The target is a STAS domain-containing protein from Methylocystaceae, and the sequence used here may be just one domain of it. The binding site lies mostly on helices, where alanines, leucines and other nonpolar residues are interspersed with serine, threonine and glutamine.

Target sequence: MITVRLPEILDIRAASPLAAELLHARGNPLTIDASDVAKVGTQCIQVLLSAHATWTADGLPLNVAHPSETLLDALETLGIPFTKISEQESAK

Starting design, a minibinder of 83 residues: SKMSFLEIWEEFAKAVKTAKSKEEAIERAKKLAKKYGYNVAVVEDGEILWIYVYKDEDKEVAEALKKYDEKKKNVKIIEIPNN

This is the structural model for those sequences.
């Protein structure tokens, strides 16, 4: 079990470092702690979508824990269900 | 043999980020799209280039992301045909 904590600001500049960090965790069950996210851009959302697809193809769980209201609002605005970035729905 | 979606995304991102011009970035994205059989769009946000990589089944999610970005000033989207 690996835990990756998302930074407060998930803008375009954060996307490549995030993708690299997630790739380093590949091959393990993963929990992403999203409690601190105060800003999120579409670029980082695509990274999260891509990571979930990767873990799903590997047959390993990826769960997003404690999603901030900012992250949830962004997904809702985009019409993207939470299950596209997390295997399990997080309890709020 | 089978690269993950995240690894493919990172290869596109690196190819675009390290290109010396917008024209080179588009050419690199086009080659990778043909290589992997993926849809791609290059997003120009001021001086920063970005990409969306998606399969046909994810077209609606990709369109939502692109529409969201188009609301921003100085954002242009360049569709890359994958044929």

All structures here, and all verdicts on whether a mutation strengthens, weakens or maintains binding, come from computation rather than measurement.

On the binder's first helix, Phe5, Leu6 and Trp9 cover a surface that includes the target's Ala19, Leu23, Val47 and Ser50, while Glu7 forms a salt bridge with target Arg26. The second strand brings Trp50 to target Ile12 and Gln43, and Tyr52 to target Thr42 and Gln46. The third helix lies against target Thr42, Thr77, Leu78 and Ile80. Each step mutates the working design, meaning the best so far, and is compared with it.

The first step is L6Y, in the binder's first helix. Leu6 rests against target Leu22, Leu23, Ser50 and Ala51, and has a backbone hydrogen bond to target Thr54. Predicted binding is essentially unchanged, so leucine stays. The tyrosine touches target Ala19, Leu23, Ala51 and Thr54, without that hydrogen bond. Elsewhere, among other shifts, binder Trp9 loses target Gln46 and binder Asp69 gains a hydrogen bond to target Gln43. Gains and losses may roughly cancel.

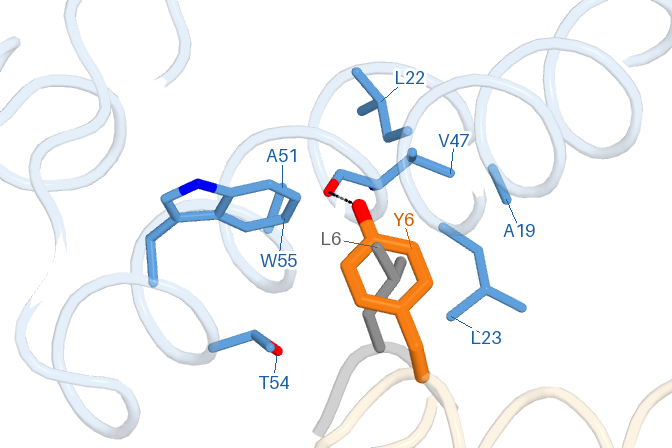
L6Y is shown with the old side chain in gray, the new one in orange, and target Ala19, Leu22, Leu23, Val47, Ala51, Thr54 and Trp55 in blue. Dashes in these pictures mark polar contacts in a single prediction; only those that persist from model to model count as bonds in the text.

N82K changes a loop residue near the binder's C terminus, where the asparagine has no lasting contact with the target. Computed binding goes up, and Lys82 enters the working design. The lysine has no lasting contact either. It adds a positive charge, but no direct interaction accounts for the gain.

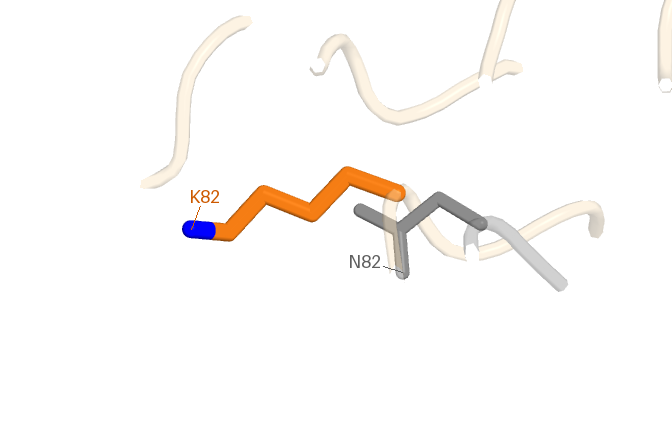
N82K is shown, with no target residue near enough to draw.

In the third helix, D69S replaces an aspartate that hydrogen-bonds to target Thr42. The variant ranks lower and is set aside. Serine only grazes Thr42. It is shorter than aspartate and uncharged, so the loss may reflect reduced reach, the missing carboxylate, or both.

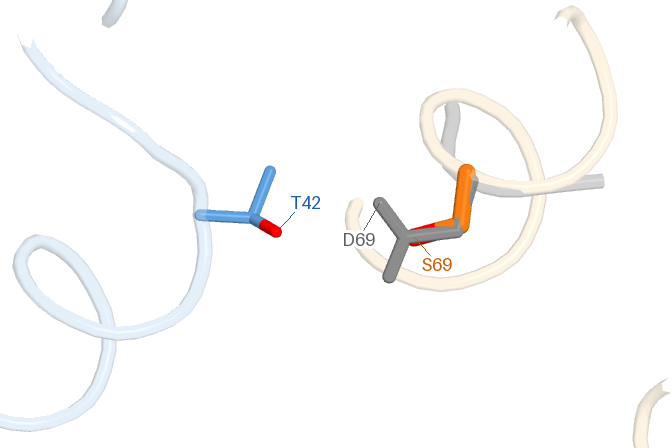
D69S is shown beside target Thr42.

One turn earlier on that helix, L65H alters a leucine lying against target Thr42 and Leu78. The result is a large predicted loss, and Leu65 is retained. The variant cannot be placed reliably on the target, so its contacts are unknown. A plausible reading is that a polar imidazole ring is a poor partner for the greasy surface offered by a leucine and a threonine methyl group.

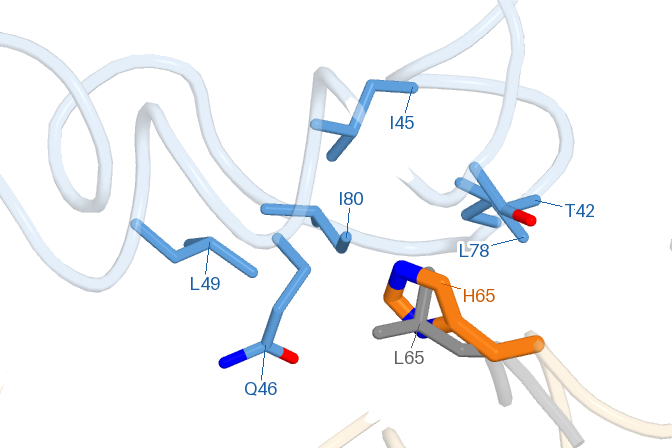
L65H is shown among target Thr42, Ile45, Gln46, Leu49, Leu78 and Ile80.

The next step, D58E, lengthens a binder loop residue that forms a salt bridge with target Lys84. Predicted binding is reduced, so aspartate stays. Glutamate makes no stable contact with the target, although binder Ile48 now touches target Ile12. The charge is the same, which suggests that the extra methylene leaves the carboxylate too mobile or too poorly placed to pair with the lysine.

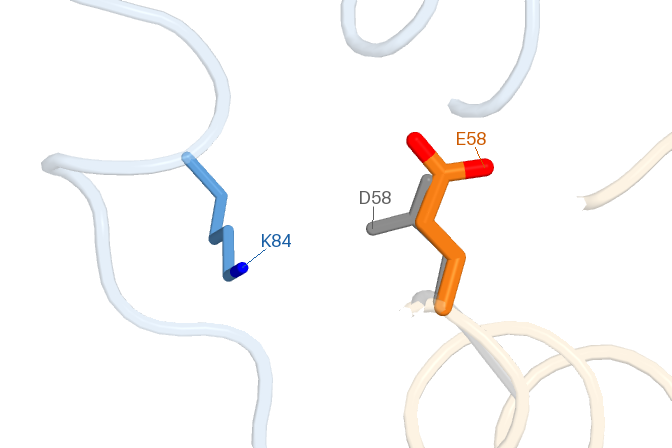
D58E is shown with target Lys84.

D69Q puts a glutamine in the third helix in place of the aspartate that hydrogen-bonds to target Thr42. Computed binding goes down sharply, and the mutation is dropped. Glutamine still hydrogen-bonds to Thr42, so the contacts do not explain the loss. Serine and glutamine both remove a negative charge and change the side chain's length, so aspartate's charge or exact geometry may matter beyond the bond itself.

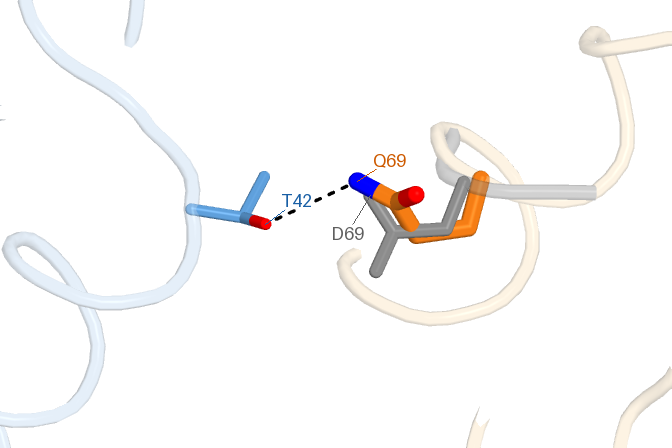
D69Q is shown next to target Thr42.

F5H exchanges one ring for another at the start of the first helix, where Phe5 leans on target Ser50 in the working design. This variant is predicted to bind far more tightly, and His5 is carried forward with Lys82. Histidine hydrogen-bonds to target Ser50 and sits against both that residue and target Ala53. Binder Trp9 gains contact with target Ser16 while losing its hydrogen bond to target Gln46, and binder Val61 reaches target Leu49. The likely advantage is that imidazole keeps a flat packing face while giving the serine hydroxyl a polar partner, which a phenyl ring lacks.

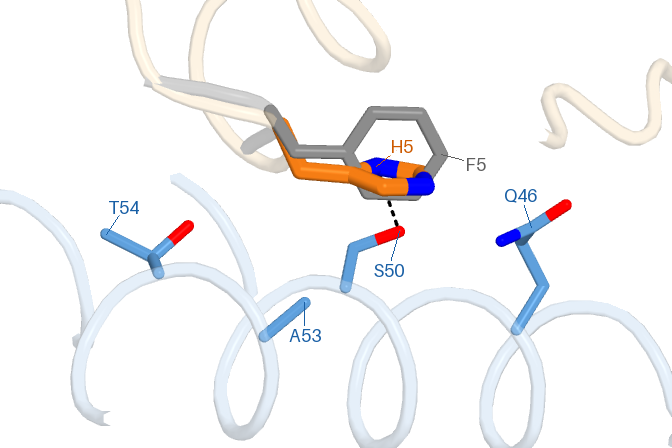
F5H is shown with target Gln46, Ser50, Ala53 and Thr54.

Farther along the first helix, T18S removes a methyl group from a threonine that does not steadily touch the target. The variant ranks about level, and Thr18 remains. Serine does not engage the target either, consistent with a small change outside the interface.

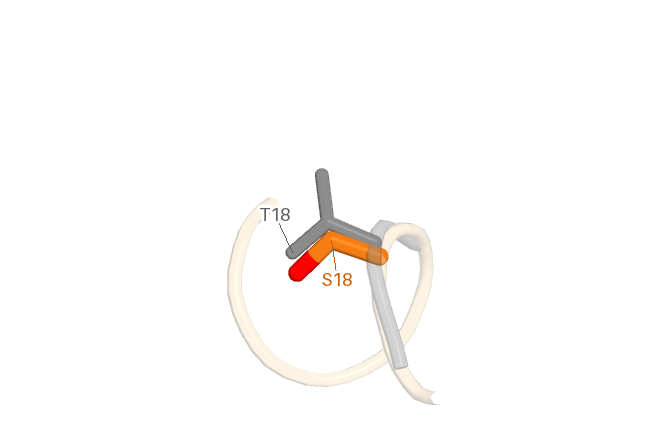
T18S is shown, with no target residue within drawing distance.

Y52L takes us to the second strand, where Tyr52 hydrogen-bonds to target Thr42 and lies against both Thr42 and Gln46. Predicted binding is greatly reduced, and tyrosine is kept. Leucine holds on to target Gln46 alone. New packing of binder Trp50 with target Ala15, and of binder Asp69 with target Thr42, does not make up the difference. Leucine probably lacks both the reach and the hydroxyl needed to engage the threonine.

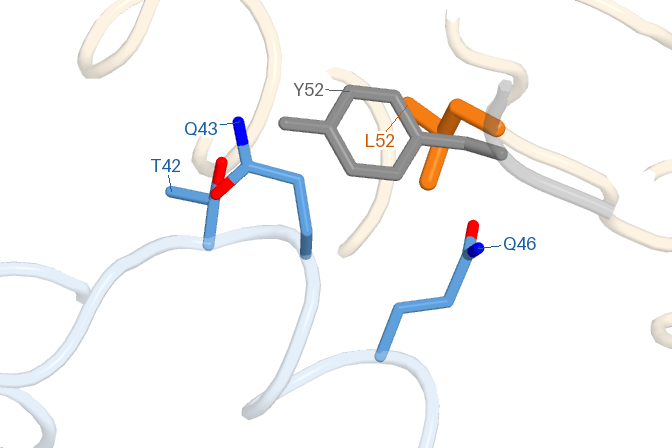
Y52L is shown with target Thr42, Gln43 and Gln46.

K35E reverses a charge on the second helix, at a lysine with no persistent target contact. Computed binding holds about steady, and the working design stays as it is. Glutamate finds no partner on the target either, so this position seems fairly indifferent to the sign of its charge.

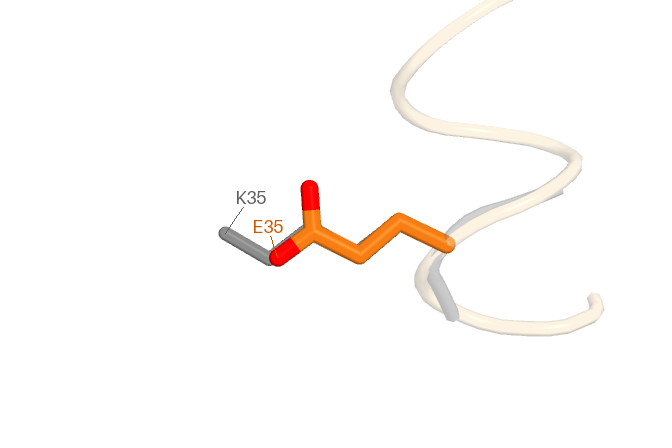
K35E is shown, with no target residue close enough to include.

S4Y enlarges the loop residue just before the first helix, where serine sits against target Thr54. The variant ranks far lower and is discarded. Its placement on the target is uncertain, so no new contacts can be assigned. One possibility is that the bulky ring cannot fit here without disturbing the seating of the helix.

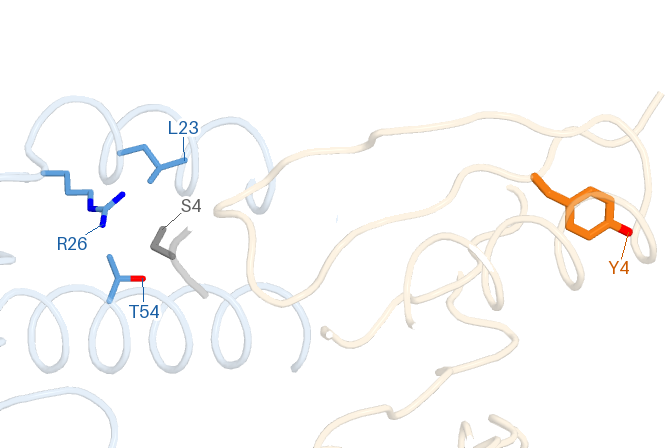
S4Y is laid onto the earlier design's pose, with target Leu23, Arg26 and Thr54.

Y52S substitutes serine for the second-strand tyrosine that spans target Thr42 and Gln46. A large predicted loss follows, and Tyr52 stays. Serine hydrogen-bonds to target Gln46 but has no hold on Thr42, while binder Ile48 and Asp69 add packing with target Ile12 and Thr42, respectively. A hydroxyl close to the backbone apparently cannot stand in for one held out on a ring.

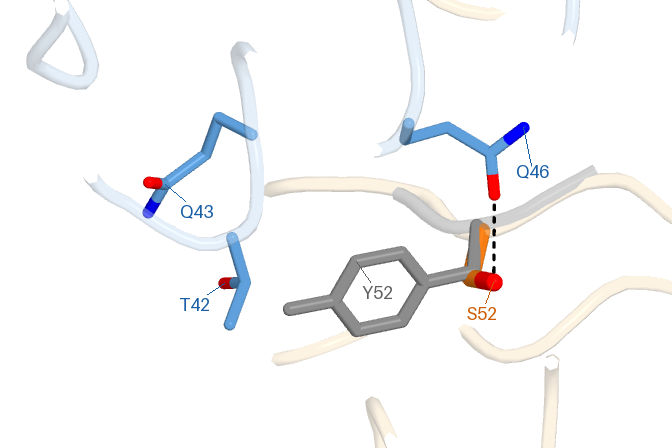
Y52S is shown beside target Thr42, Gln43 and Gln46.

On the same strand, L49I moves the branch point of a leucine that only brushes target Ile12. Predicted binding is about the same, and the mutation is not taken up. Isoleucine has no regular target contact, which suggests that the original glancing touch contributes little.

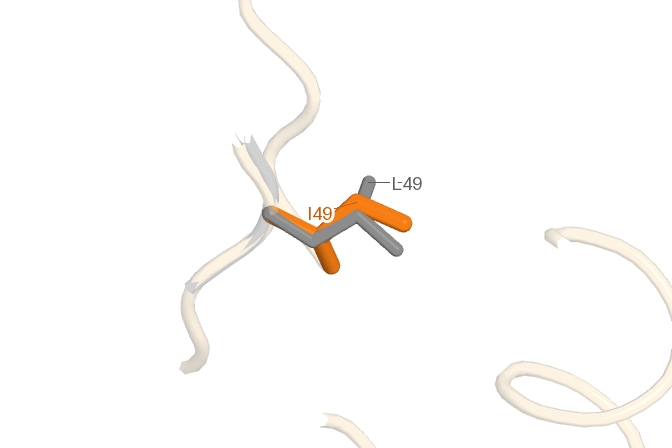
L49I is shown, with no target residue near enough to appear.

Y52Q offers a flexible amide in place of the tyrosine that hydrogen-bonds to target Thr42 and covers Thr42 and Gln46. The variant is predicted to bind much more weakly and is left behind. Glutamine makes only marginal contact with target Gln46. Binder Glu10, Ile48 and Asp69 pick up packing with target Leu23, Ile12 and Thr42, respectively, without rescuing it. The capacity to hydrogen-bond seems insufficient without the ring's length and rigidity.

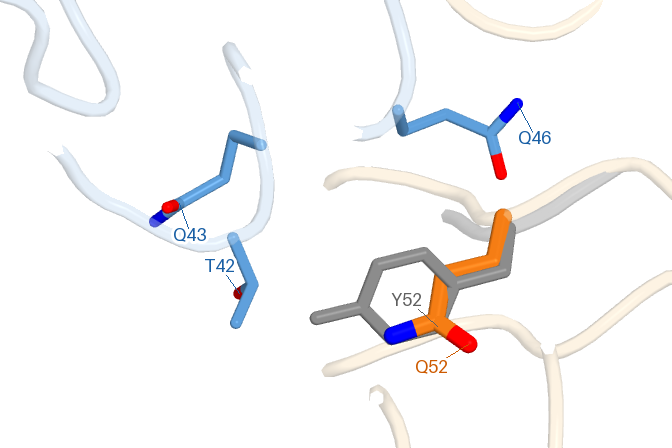
Y52Q is shown near target Thr42, Gln43 and Gln46.

L6F changes the first-helix leucine, which now contacts target Ala19, Leu23, Ser50 and Ala51 and keeps its backbone hydrogen bond to target Thr54. Computed binding goes down steeply, so Leu6 remains. Phenylalanine touches target Ala19, Leu22, Leu23 and Ser50 but loses Ala51 and Thr54. Its neighbors also give ground: binder His5, Glu7 and Trp9 lose packing with target Ala53, Leu23 and Ala15, respectively, as if the helix were seated differently. Bulk alone is not the explanation, since tyrosine was tolerated. Tyrosine kept contact with target Ala51 and Thr54, and it was tested before His5 and Lys82 entered the binder; either difference could matter.

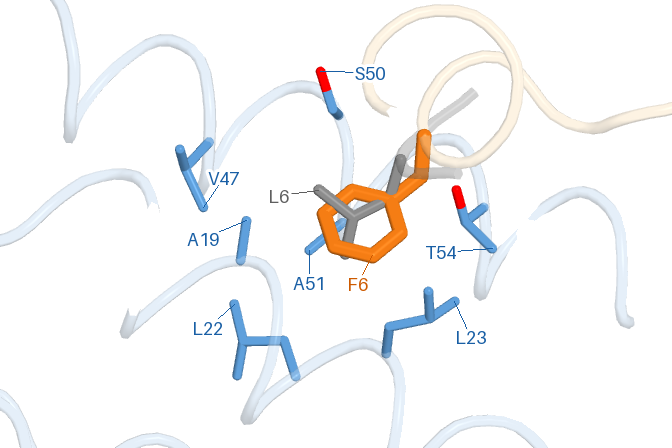
L6F is shown among target Ala19, Leu22, Leu23, Val47, Ser50, Ala51 and Thr54.

F12Q replaces an aromatic residue of the first helix with a polar one. Phe12 has no sustained contact with the target. Predicted binding is improved, and Gln12 joins His5 and Lys82 in the working design. Glutamine has no sustained contact either, so the interface offers no direct explanation. An effect on how the helix sits within the binder is possible.

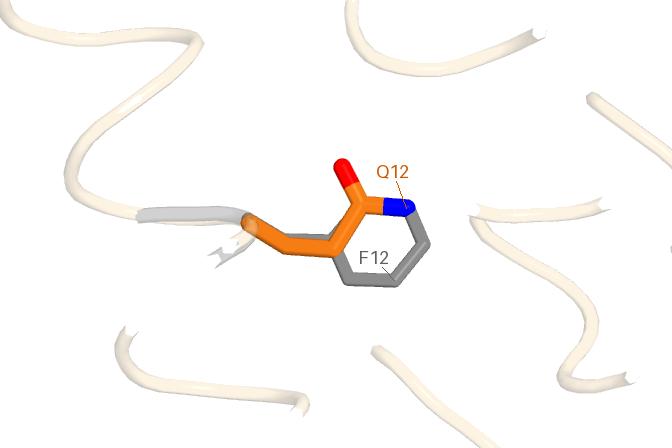
F12Q is shown, with no target residue close enough to draw.

H5F restores the starting residue in the first helix, replacing the histidine that hydrogen-bonds to target Ser50 and rests on Ser50 and Ala53. The variant ranks much lower, and histidine is kept. Phenylalanine touches only target Ser50, with no hydrogen bond. Binder Val61 loses target Leu49, while binder Trp9 regains its hydrogen bond to target Gln46 and binder Glu10 meets target Leu23. This largely mirrors F5H and supports the inference that a polar ring suits the target's serine.

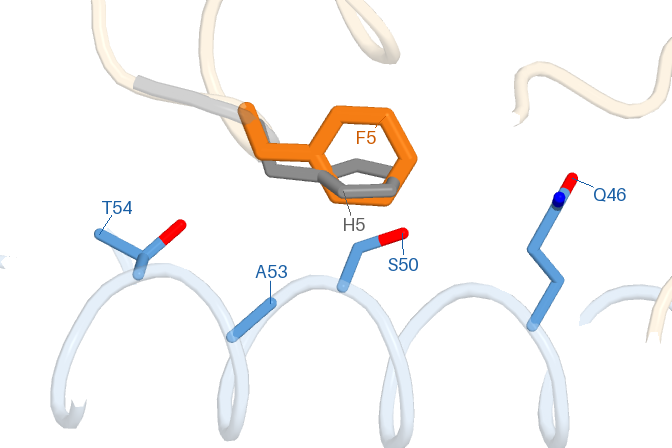
H5F is shown beside target Gln46, Ser50, Ala53 and Thr54.

H5R puts a long, positively charged side chain in place of that same histidine, the partner of target Ser50 and Ala53. Predicted binding is strongly reduced, and His5 again stays. Arginine lies against both target residues but makes no hydrogen bond to Ser50, while binder Trp9 recovers its bond to target Gln46. Since phenylalanine and arginine both pack here without bonding to the serine, that bond is the likeliest source of histidine's advantage.

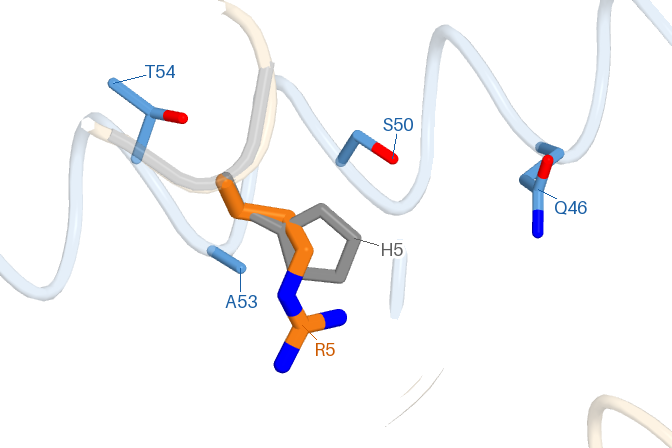
H5R is shown near target Gln46, Ser50, Ala53 and Thr54.

Y52T places threonine, a residue common in strands, where the binder's tyrosine engages target Thr42 and Gln46. The predicted loss is large, and the working design keeps Tyr52. Threonine scarcely reaches target Gln46, and added packing between binder Asp69 and target Thr42 does not compensate. Like leucine, serine and glutamine, it appears unable to span the gap to Thr42 while covering Gln46.

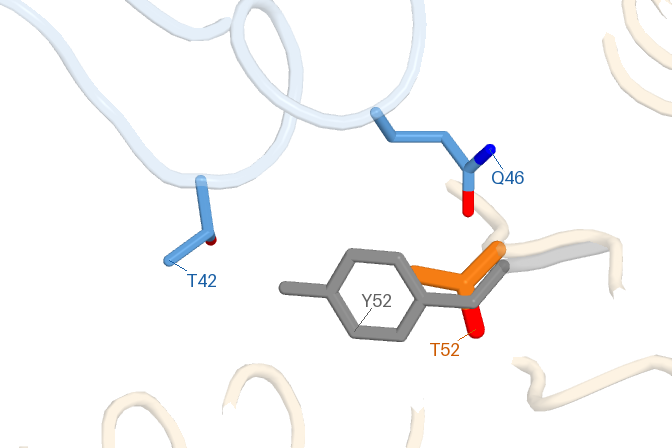
Y52T is shown with target Thr42 and Gln46.

The best design overall is F5H/F12Q/N82K. It ranks far higher than the starting design, and its interface is predicted with confidence.

Final sequence: SKMSHLEIWEEQAKAVKTAKSKEEAIERAKKLAKKYGYNVAVVEDGEILWIYVYKDEDKEVAEALKKYDEKKKNVKIIEIPKN

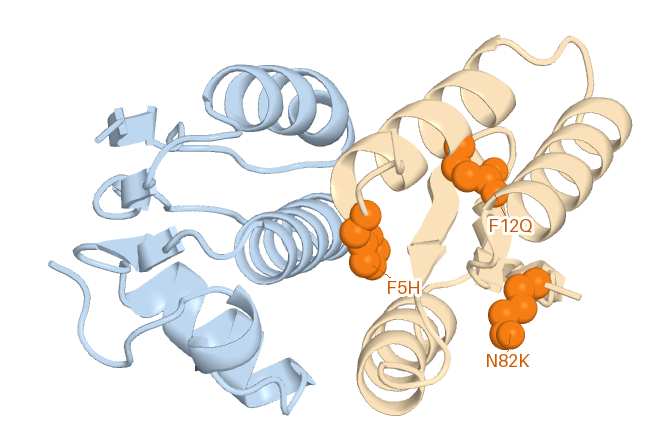
The whole final complex is shown with the target in pale blue, the binder in pale orange, and the side chains that differ from the start as orange spheres.

Against this target, the predictions favor nonpolar packing combined with precisely placed polar groups. On the binder's first helix, they favor histidine at position 5, where it can both cover and hydrogen-bond to target Ser50, and leucine at position 6 for the patch around target Leu23 and Ala51. On the second strand, they favor tyrosine at position 52, spanning target Thr42 and Gln46, over every replacement tried. On the third helix, they favor Leu65 against target Thr42 and Leu78, with Asp69 bonded to that same threonine. In the preceding loop, the short acid Asp58 is preferred opposite target Lys84. Binder Glu7, Trp9, Trp50, Val53, Val61 and Tyr68 complete the modelled interface, though none was mutated. Binder Gln12 and Lys82 are also favored, for reasons the contacts do not reveal.

The predictions argue against a bulky tyrosine at binder position 4, phenylalanine or arginine at 5, phenylalanine at 6, smaller nonaromatic residues at 52, and a polar histidine at 65. They also discourage seemingly mild replacements of the two aspartates: glutamate at 58, and serine or glutamine at 69. At those positions, keeping only the charge or only the hydrogen bond does not preserve computed binding.